Designing a minibinder against a Streptomyces HEAT repeat protein

The target is a HEAT repeat domain-containing protein from Streptomyces, and the sequence used here may be a single domain of it.

Target sequence: MLSWEKWDALVAAETEIARLRVDVNQLPMRAEVIERAVKCTAPWERSTALTFLQDFPEEVPRLLELLVDLCLSSRWAPSAREALWSARYDIDAQVLGDVVLRYLADGDVEDYRLLADTLTYIEAWPALGELIAQAGRSDDAEVREIGEELARSYRGLLP

The starting binder has 64 residues, with two helices joined by a loop.

Starting binder: GARASRELLDAIREAWERYLFRRREIRRRNLENGNFDLESDDEEALYAEYQREYAAIRRRFAER

In silico complex, binder last:
Amino acid sequence: MLSWEKWDALVAAETEIARLRVDVNQLPMRAEVIERAVKCTAPWERSTALTFLQDFPEEVPRLLELLVDLCLSSRWAPSAREALWSARYDIDAQVLGDVVLRYLADGDVEDYRLLADTLTYIEAWPALGELIAQAGRSDDAEVREIGEELARSYRGLLP
Amino acid sequence: GARASRELLDAIREAWERYLFRRREIRRRNLENGNFDLESDDEEALYAEYQREYAAIRRRFAER
């Protein structure tokens, strides 16, 4: 008997969460609310926003730079990658490439590795091609080497 | 070409899935112990392990 009470409470809570998510997605200021939460360093605020975007991805393209940055965080990479994945067909390939290249303007070898991992995860092959081209123009020999390796590794999938 | 690239991608995704599975187990243990903190040194160490495996997989395929 008592075991059903906790289960019923769980079902009720999840139902209310679903209703609230729909309400948030219908807010006139939806974009601003979600952006503030993604920027928030309080973990439950950010986690709630990233989880929301996985199911309601309409604002992902607007938040692209923030999400790409979070993909470089050990803490947030899984959730940020899933949000990007959920909206992958709505993300303009050239815009994504521009965001990635802007981040990499000051990037080291590790930034190239992490962003390449992200781009392959979401199957963003044109943007990966731009990352590879940028790596080839780097003054850093390790960055150039990573670019050559990526070009060989993904030759069959690059445009 | 495309088959080899797909094999590399598959190997990396397997490593990522193993990382996600282990991460979920850490979070489950934390929740069962009353720890609702979303920041954990164990998870960071696990991510670092994934990154080393990712690099090793790439090196292995690059040497072919």
């Amino acid at each position: 008997m008592l075991s059903w009470e906790k289960w019923d409470a769980l079902v009720a809570a999840e139902t209310e969460i679903a209703r609230l998510r729909v309400d948030v997605n219908q807010l006139p200021m939806r974009a601003e609310v979600i952006e503030r939460a993604v920027k928030c360093t309080a973990p439950w605020e950010r986690s709630t926003a990233l989880t929301f975007l996985q199911d309601f991805p309409e604002e992902v393209p607007r938040l692209l730079e923030l999400l790409v940055d979070l993909c470089l965080s050990s803490r947030w990479a899984p959730s940020a990658r899933e949000a990007l994945w959920s909206a992958r067909y709505d993300i303009d390939a050239q815009v994504l490439g521009d965001v990635v290249l802007r981040y990499l303007a000051d990037g080291d070898v590790e930034d190239y590795r992490l962003l390449a991992d992200t781009l392959t995860y979401i199957e963003a092959w044109p943007a990966l091609g731009e990352l590879i081209a940028q790596a080839g123009r780097s003054d850093d020999a390790e960055v150039r080497e990573i670019g050559e390796e990526l070009a060989r590794s993904y030759r069959g999938l690059l445009p | 070409g495309a088959r080899a690239s797909r094999e590399l991608l598959d190997a990396i995704r397997e490593a990522w899935e193993r990382y996600l599975f282990r991460r979920r187990e850490i979070r489950r243990r934390n929740l069962e112990n009353g720890n609702f903190d979303l920041e954990s040194d164990d998870e960071e160490a696990l991510y670092a392990e994934y990154q080393r495996e990712y690099a090793a997989i790439r090196r292995r395929f690059a040497e072919r």

The site is mostly helical. At the start, the binder's first helix runs from target residues S153 to L157, past Y121 and E123, to P78. Its loop lies against the target's P43, W44 and R75, and its second helix returns by way of the target's S74, D117 and E149.

All structures and binding effects here are computed, and none is measured by experiment. Each candidate is built on the incumbent, the best design so far, and compared with it. Changes always refer to binder residues.

1. Per the prediction, R23Q appears to be neutral for binding. R23, in the binder's first helix, rests against target P78, whereas glutamine only grazes that ring. Elsewhere, binder R6 settles against target L157, while binder E39 leaves target P43 and binder Y54 loses its hydrogen bond to the backbone of target D117. A fairly long, neutral polar side chain seems able to stand in for arginine here. With no gain, the starting design remains the incumbent.

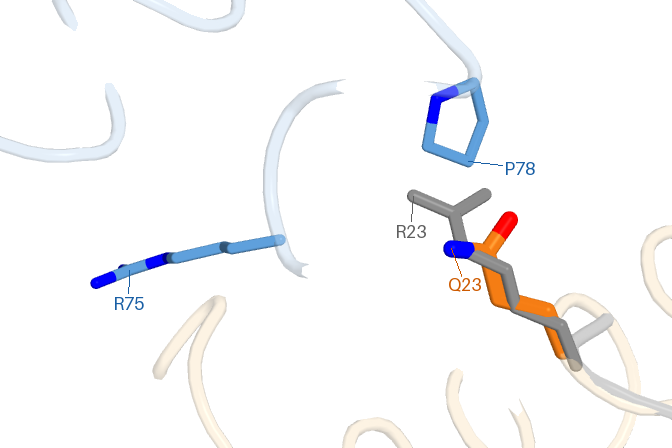
R23Q near target R75 and P78, with the old side chain in gray, the new one in orange and target residues in blue. Only one of the repeated predictions is pictured each time, with dashes for its possible hydrogen bonds; a bond that most other predictions lack is treated as absent in the text.

2. With R23D, the modelled complex seems much more loosely bound. The candidate has no reliable placement on the target, so there are no new contacts to compare with arginine's contact with target P78. Since glutamine is tolerated, losing the positive charge is unlikely to be the whole cause. Aspartate is shorter, acidic and less suited to a helix, and any of these could matter. The change is dropped.

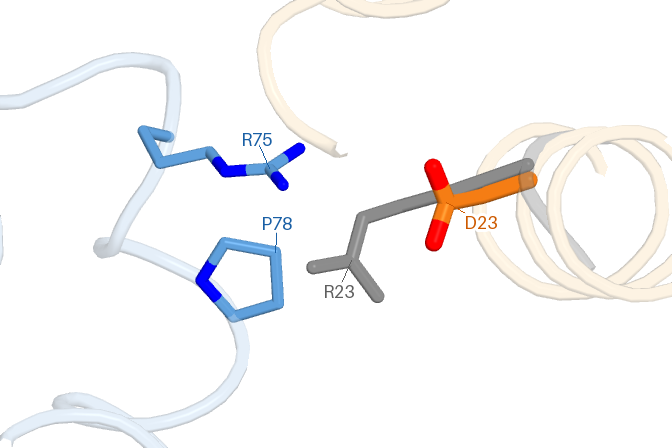
R23D laid onto the incumbent's pose, with target R75 and P78.

3. When R6Q is introduced, the complex with the target is predicted to be weaker. R6, early in the binder's first helix, only brushes target L157, and glutamine keeps no lasting contact at all. On the second helix, binder Y50 and Q51 lose their packing against target D117 and L114. Arginine's reach, or its charge near the acidic target E123, may help seat the binder, though so light a contact explains little. R6 stays.

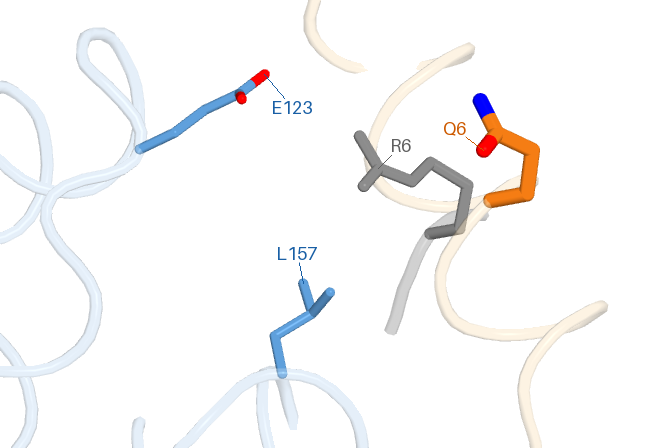
R6Q with target E123 and L157.

4. Against the incumbent, the R13Q candidate loses heavily on predicted affinity. From the binder's first helix, R13 donates a hydrogen bond to the backbone of target Y121 and forms a salt bridge with target E123. With glutamine, the binder finds no dependable docking position. Glutamine can still donate hydrogen bonds, but it is shorter and uncharged, which suggests that this spot needs arginine's reach, its charge or both. R13 is retained.

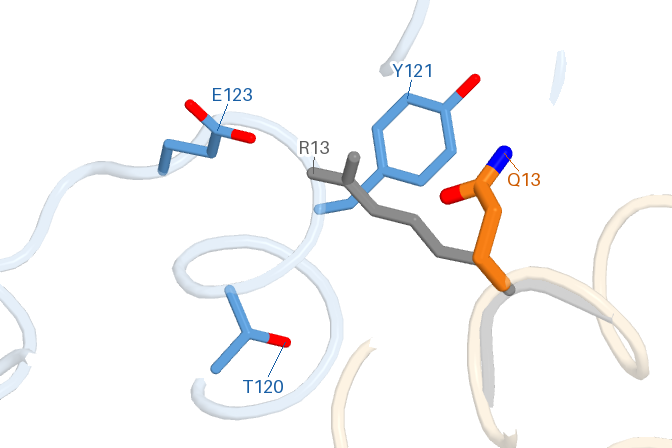
R13Q laid onto the incumbent's pose, with target T120, Y121 and E123.

5. R23A is expected to weaken binding sharply. Arginine's packing against target P78 gives way to a complex too uncertain to read contacts from. Alanine is uncharged and favors helices, so acidity and poor helix formation cannot account for both this result and that of R23D. The simplest inference from glutamine, aspartate and alanine together is that binder position 23 needs some side-chain length. The incumbent keeps its arginine.

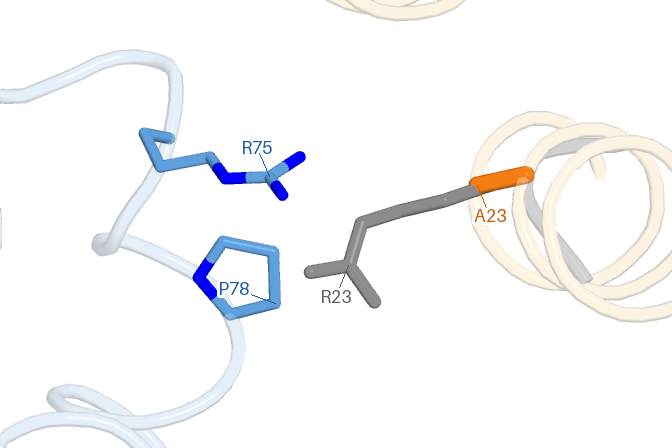
R23A laid onto the incumbent's pose, with target R75 and P78.

6. After W16F, the binder is predicted to show a loss in affinity relative to the incumbent. W16 sits midway along the first helix against target P78, R81 and Y121, and phenylalanine touches the same residues. Binder Q51 gains a hydrogen bond to target D117, while binder Y47 slips off target A77. The smaller ring probably fills the space less well, and it lacks the indole NH that could serve a polar neighbor such as target E82. The change is not kept.

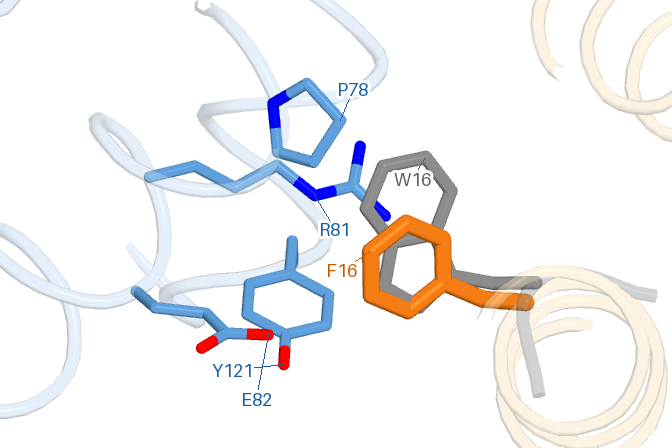
W16F among target P78, R81, E82 and Y121.

7. Per the calculation, L9A appears to boost binding. In the binder's first helix, leucine presses against target T120 and W125, while alanine makes only light contact with those residues and Y154. Nearby, binder R6 now packs against target L157 and binder R13 against target Y121. Binder Q51 leaves target L114, and binder Y54 loses its backbone-directed hydrogen bond to target D117. Leucine may be a little too bulky here, so that trimming it lets its neighbors settle onto the target. L9A becomes the incumbent.

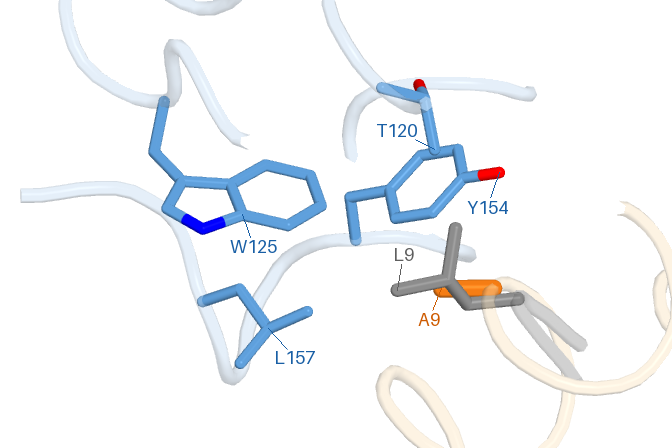
L9A with target T120, W125, Y154 and L157.

8. With E44Q, the computed complex seems more loosely bound. Binder E44, near the start of the second helix, hydrogen bonds to target S74, and glutamine does the same, so the contacts do not explain the loss. The two side chains are nearly the same size, which points toward charge: a carboxylate is generally a stronger hydrogen bond acceptor, and the positive target R75 is next door. The glutamate stays.

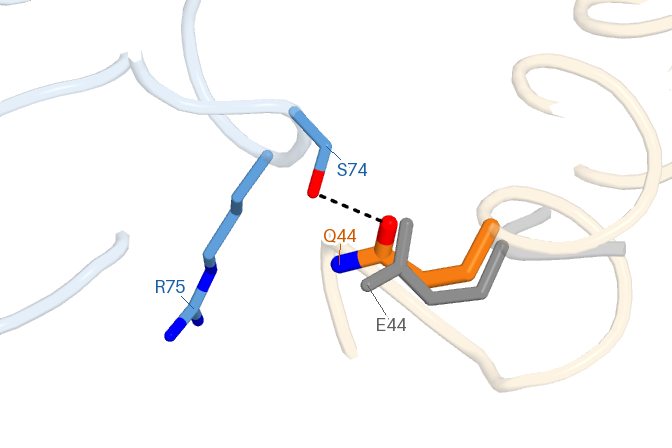
E44Q beside target S74 and R75.

9. When E39I/Y54R is introduced, the modelled complex is much weaker. In the binder's loop, E39 lies against target R75 and forms a salt bridge with it; isoleucine touches target R75 and W76 but cannot pair with a charge. In the second helix, Y54 rests on target D117, and arginine keeps that contact and adds a salt bridge. Binder E44 also comes against target R75, and binder R58 is no longer close to the like charge of target R113. Losing the loop's salt bridge could be costly, as could placing a new arginine near target R113, but the two changes cannot be separated. Neither is kept.

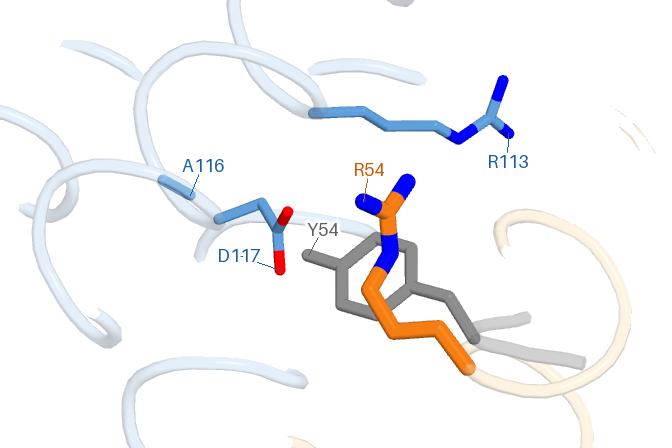
Y54R with target R113, A116 and D117.

10. Against the incumbent, the E44K/Y54W candidate loses by a wide margin on predicted affinity. Lysine at binder position 44 gives up the hydrogen bond to target S74 and finds no stable partner. Tryptophan at position 54 spreads from target D117 onto R113. Binder Q51 gains a hydrogen bond to target D117, and binder R58 shifts away from target R113 and onto L150, while binder R6 leaves target L157. A positive charge near target R75 is a plausible liability, consistent with E44Q, but the larger ring may share the blame. Both changes are dropped.

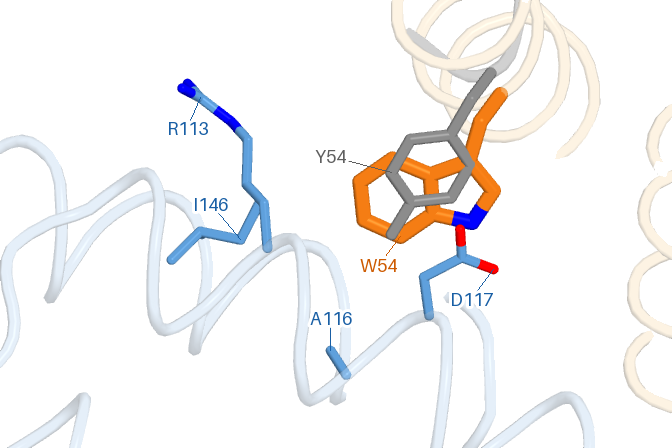
Y54W with target R113, A116, D117 and I146.

11. Y54D is expected to weaken binding greatly. Tyrosine's packing against target D117 is replaced by a carboxylate close to that residue's own negative charge, and binder R58 loses its salt bridge with target E149. New contacts appear along the first helix, from binder W16 to target A77, binder L20 to target P78 and binder R23 to the backbone of target R75, but they do not compensate. Repulsion between the aspartates is the likely cause. Y54 stays.

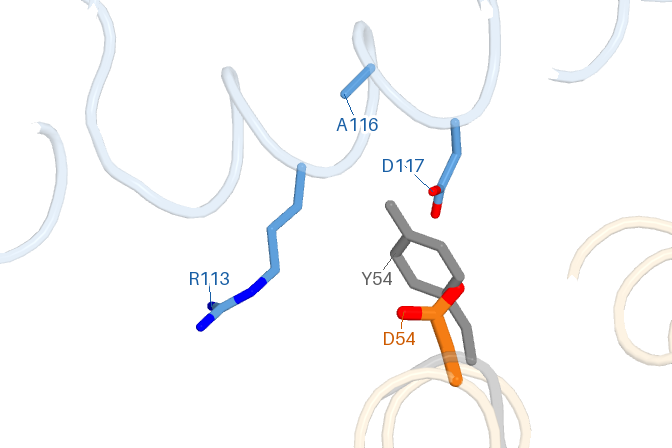
Y54D with target R113, A116 and D117.

12. After Y54N, the binder is predicted to show parity in affinity with the incumbent. Asparagine exchanges tyrosine's packing for a hydrogen bond to target D117. It is about the size of aspartate, so the comparison suggests that Y54D suffers from its charge more than from the missing ring. A neutral side chain that can donate a hydrogen bond seems sufficient here. The tie leaves the L9A design as the incumbent.

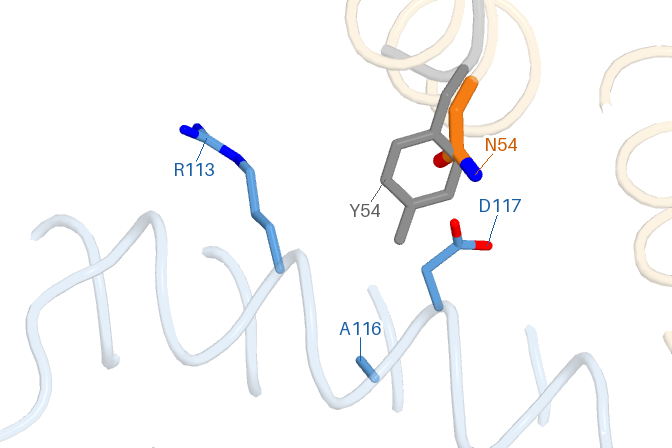
Y54N with target R113, A116 and D117.

13. Per the model, S5Q appears to compromise binding severely. S5, near the start of the binder's first helix, hydrogen bonds to the backbone of target S153 and G156 and nestles against target Y154 and L157. Glutamine only touches target G156. Its neighbors suffer too: binder A2 leaves target G156, and binder R6 loses both its packing against target L157 and a salt bridge with target E123. Added contacts from binder Y47 and Q51 do not make up the difference. The longer side chain probably pushes this end of the helix off the target, and the change is discarded.

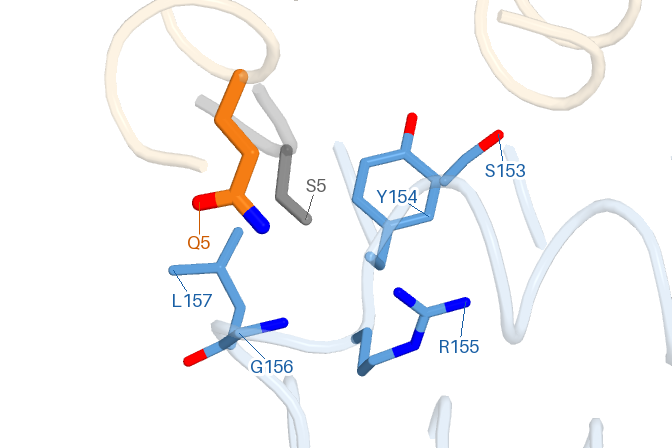
S5Q beside the target stretch from S153 to L157.

14. With S5W, the predicted complex seems far more loosely bound. No trustworthy binding arrangement emerges to set against serine's close fit and hydrogen bonds to the target backbone. Taken with S5Q, this suggests that there is little room against target S153 to L157 for a larger side chain, whether polar or aromatic. S5 is retained.

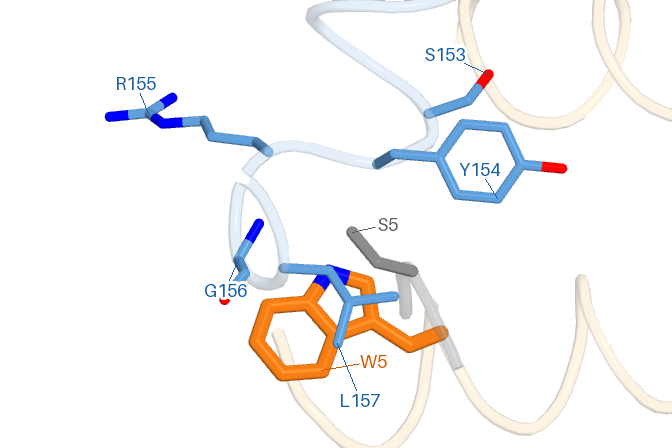
S5W laid onto the incumbent's pose, beside target S153 to L157.

15. When L38P/R59K is introduced, the complex with the target is predicted to be tighter. In the binder's loop, proline keeps leucine's contacts with target P43 and W44 and also reaches target S47. Position 59, late in the second helix, has no lasting target contact as either arginine or lysine. Around the loop, binder E39 gains packing against target W76, binder D41 a salt bridge with target R75, and binder E44 packing against target S74. Binder R23 leaves target P78, and the backbone of binder F36 loses a hydrogen bond to target W44. Proline restricts the backbone and may hold the loop so that its acidic residues meet the target better, although neither change is tested alone. Both join L9A in the new incumbent.

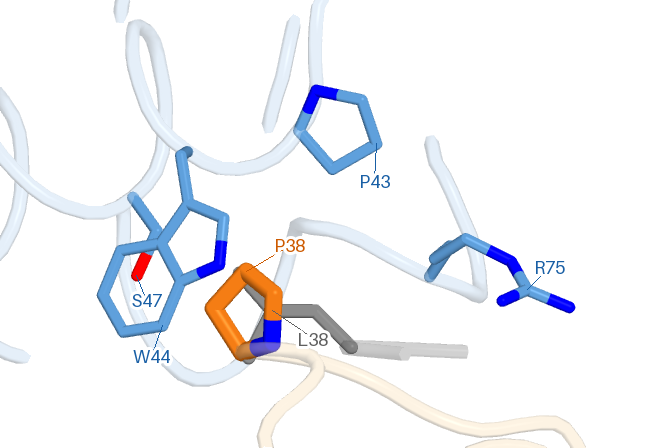
L38P with target P43, W44, S47 and R75.

16. Against the incumbent, the Y19F candidate wins on predicted affinity. Both rings lie against target P78 from the binder's first helix, and the only other difference is that binder A62 loses its packing against target E149. The contacts therefore do not account for the gain. Aromatic rings pair well with proline, and the tyrosine hydroxyl makes no hydrogen bond to the target, so removing it may spare the cost of taking a polar group out of water. Y19F is carried forward.

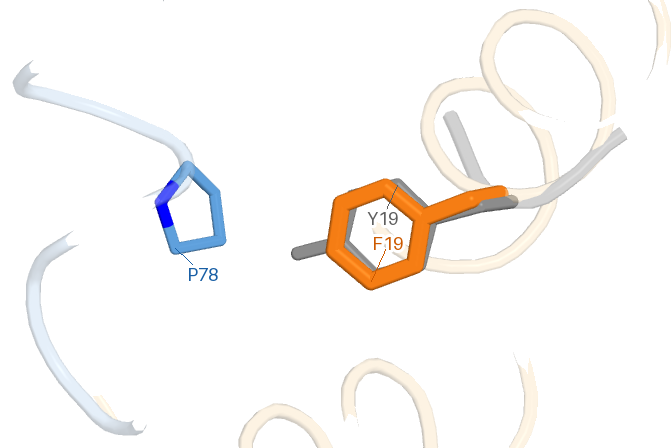
Y19F against target P78.

17. A62V is expected to weaken binding. Near the end of the binder's second helix, alanine just skims target E149, and valine adds only glancing contact with target R152 and S153. The backbone of binder F36 regains its hydrogen bond to target W44, while binder Y54 loses one to the backbone of target D117. Valine is less favorable than alanine in a helix, and this polar patch probably offers little reward for extra hydrophobic bulk. A62 stays.

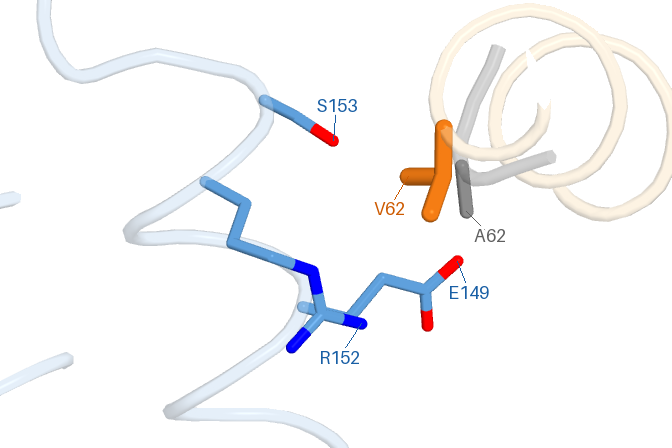
A62V near target E149, R152 and S153.

18. After L20R, the binder is predicted to show about the same affinity as the incumbent. Leucine, in the first helix, hardly reaches target E82, whereas arginine forms a salt bridge with it. The binder's loop also gains hydrogen bonds, from the F36 backbone to target W44 and from E39 to target R75 and S79. The extra contacts bring no clear benefit, perhaps because ordering a flexible arginine and stripping water from the charges offsets their attraction. The change is not adopted.

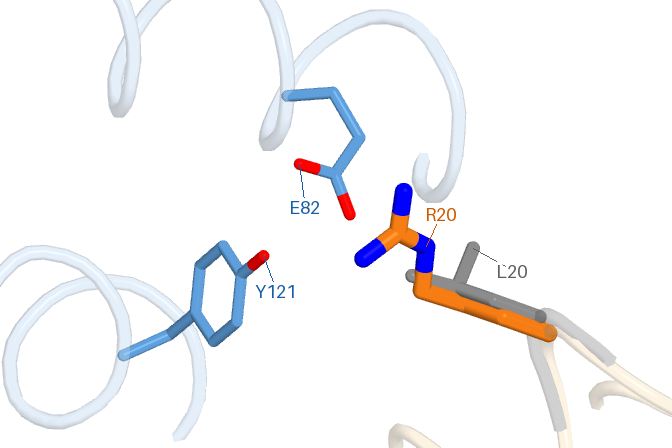
L20R with target E82 and Y121.

19. Per the computation, E39D appears to be neutral for binding. Like glutamate, aspartate in the binder's loop lies against target R75 and W76 and forms a salt bridge with R75. Either acidic side chain seems able to reach, so length matters little as long as the charge is kept. The incumbent is unchanged.

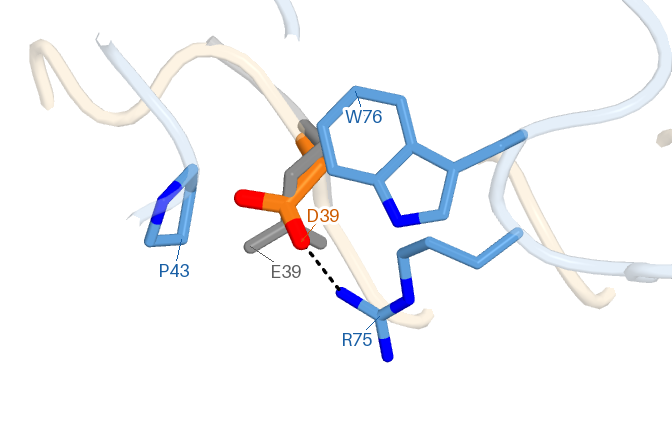
E39D with target P43, R75 and W76.

The best design overall carries L9A/Y19F/L38P/R59K, and it is predicted to bind far better than the starting design.

Final binder: GARASRELADAIREAWERFLFRRREIRRRNLENGNFDPESDDEEALYAEYQREYAAIRKRFAER

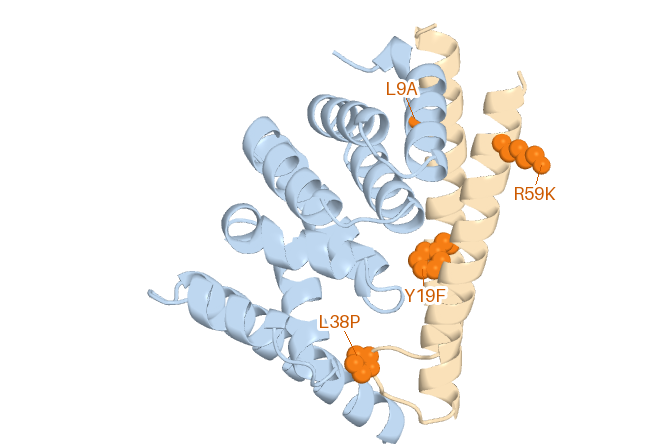
The whole final complex, with the target in pale blue, the binder in pale orange and the side chains that differ from the start as orange spheres.

Along the binder's first helix, the predictions favor a close fit to the target. Position 5 suits a small serine that hydrogen bonds to the backbone of target S153 and G156, and position 9 does better with alanine than with leucine. Arginine is preferred to glutamine at position 6, beside target L157, and strongly so at position 13, where it engages target Y121 and E123. Target P78 is best met by phenylalanine at position 19 and tryptophan at position 16, which in the final model also hydrogen bonds to target E82. Position 23 accepts arginine or glutamine.

In the loop and second helix, the predictions favor proline at position 38 against target P43, W44 and S47, with the caveat that it arrives together with R59K. Acidic binder residues at 39, 41 and 44 surround target R75, and position 39 takes either glutamate or aspartate. Target D117 is met by neutral hydrogen bond donors, binder Y50, Q51 and Y54, with asparagine an equal at 54, while binder R58 pairs with target E149.

The predictions argue against bulk at binder position 5, alanine or aspartate at 23, an acid facing target D117, removal of negative charge near target R75, and valine at 62. An added contact, even a salt bridge, is not by itself a reason to expect tighter binding.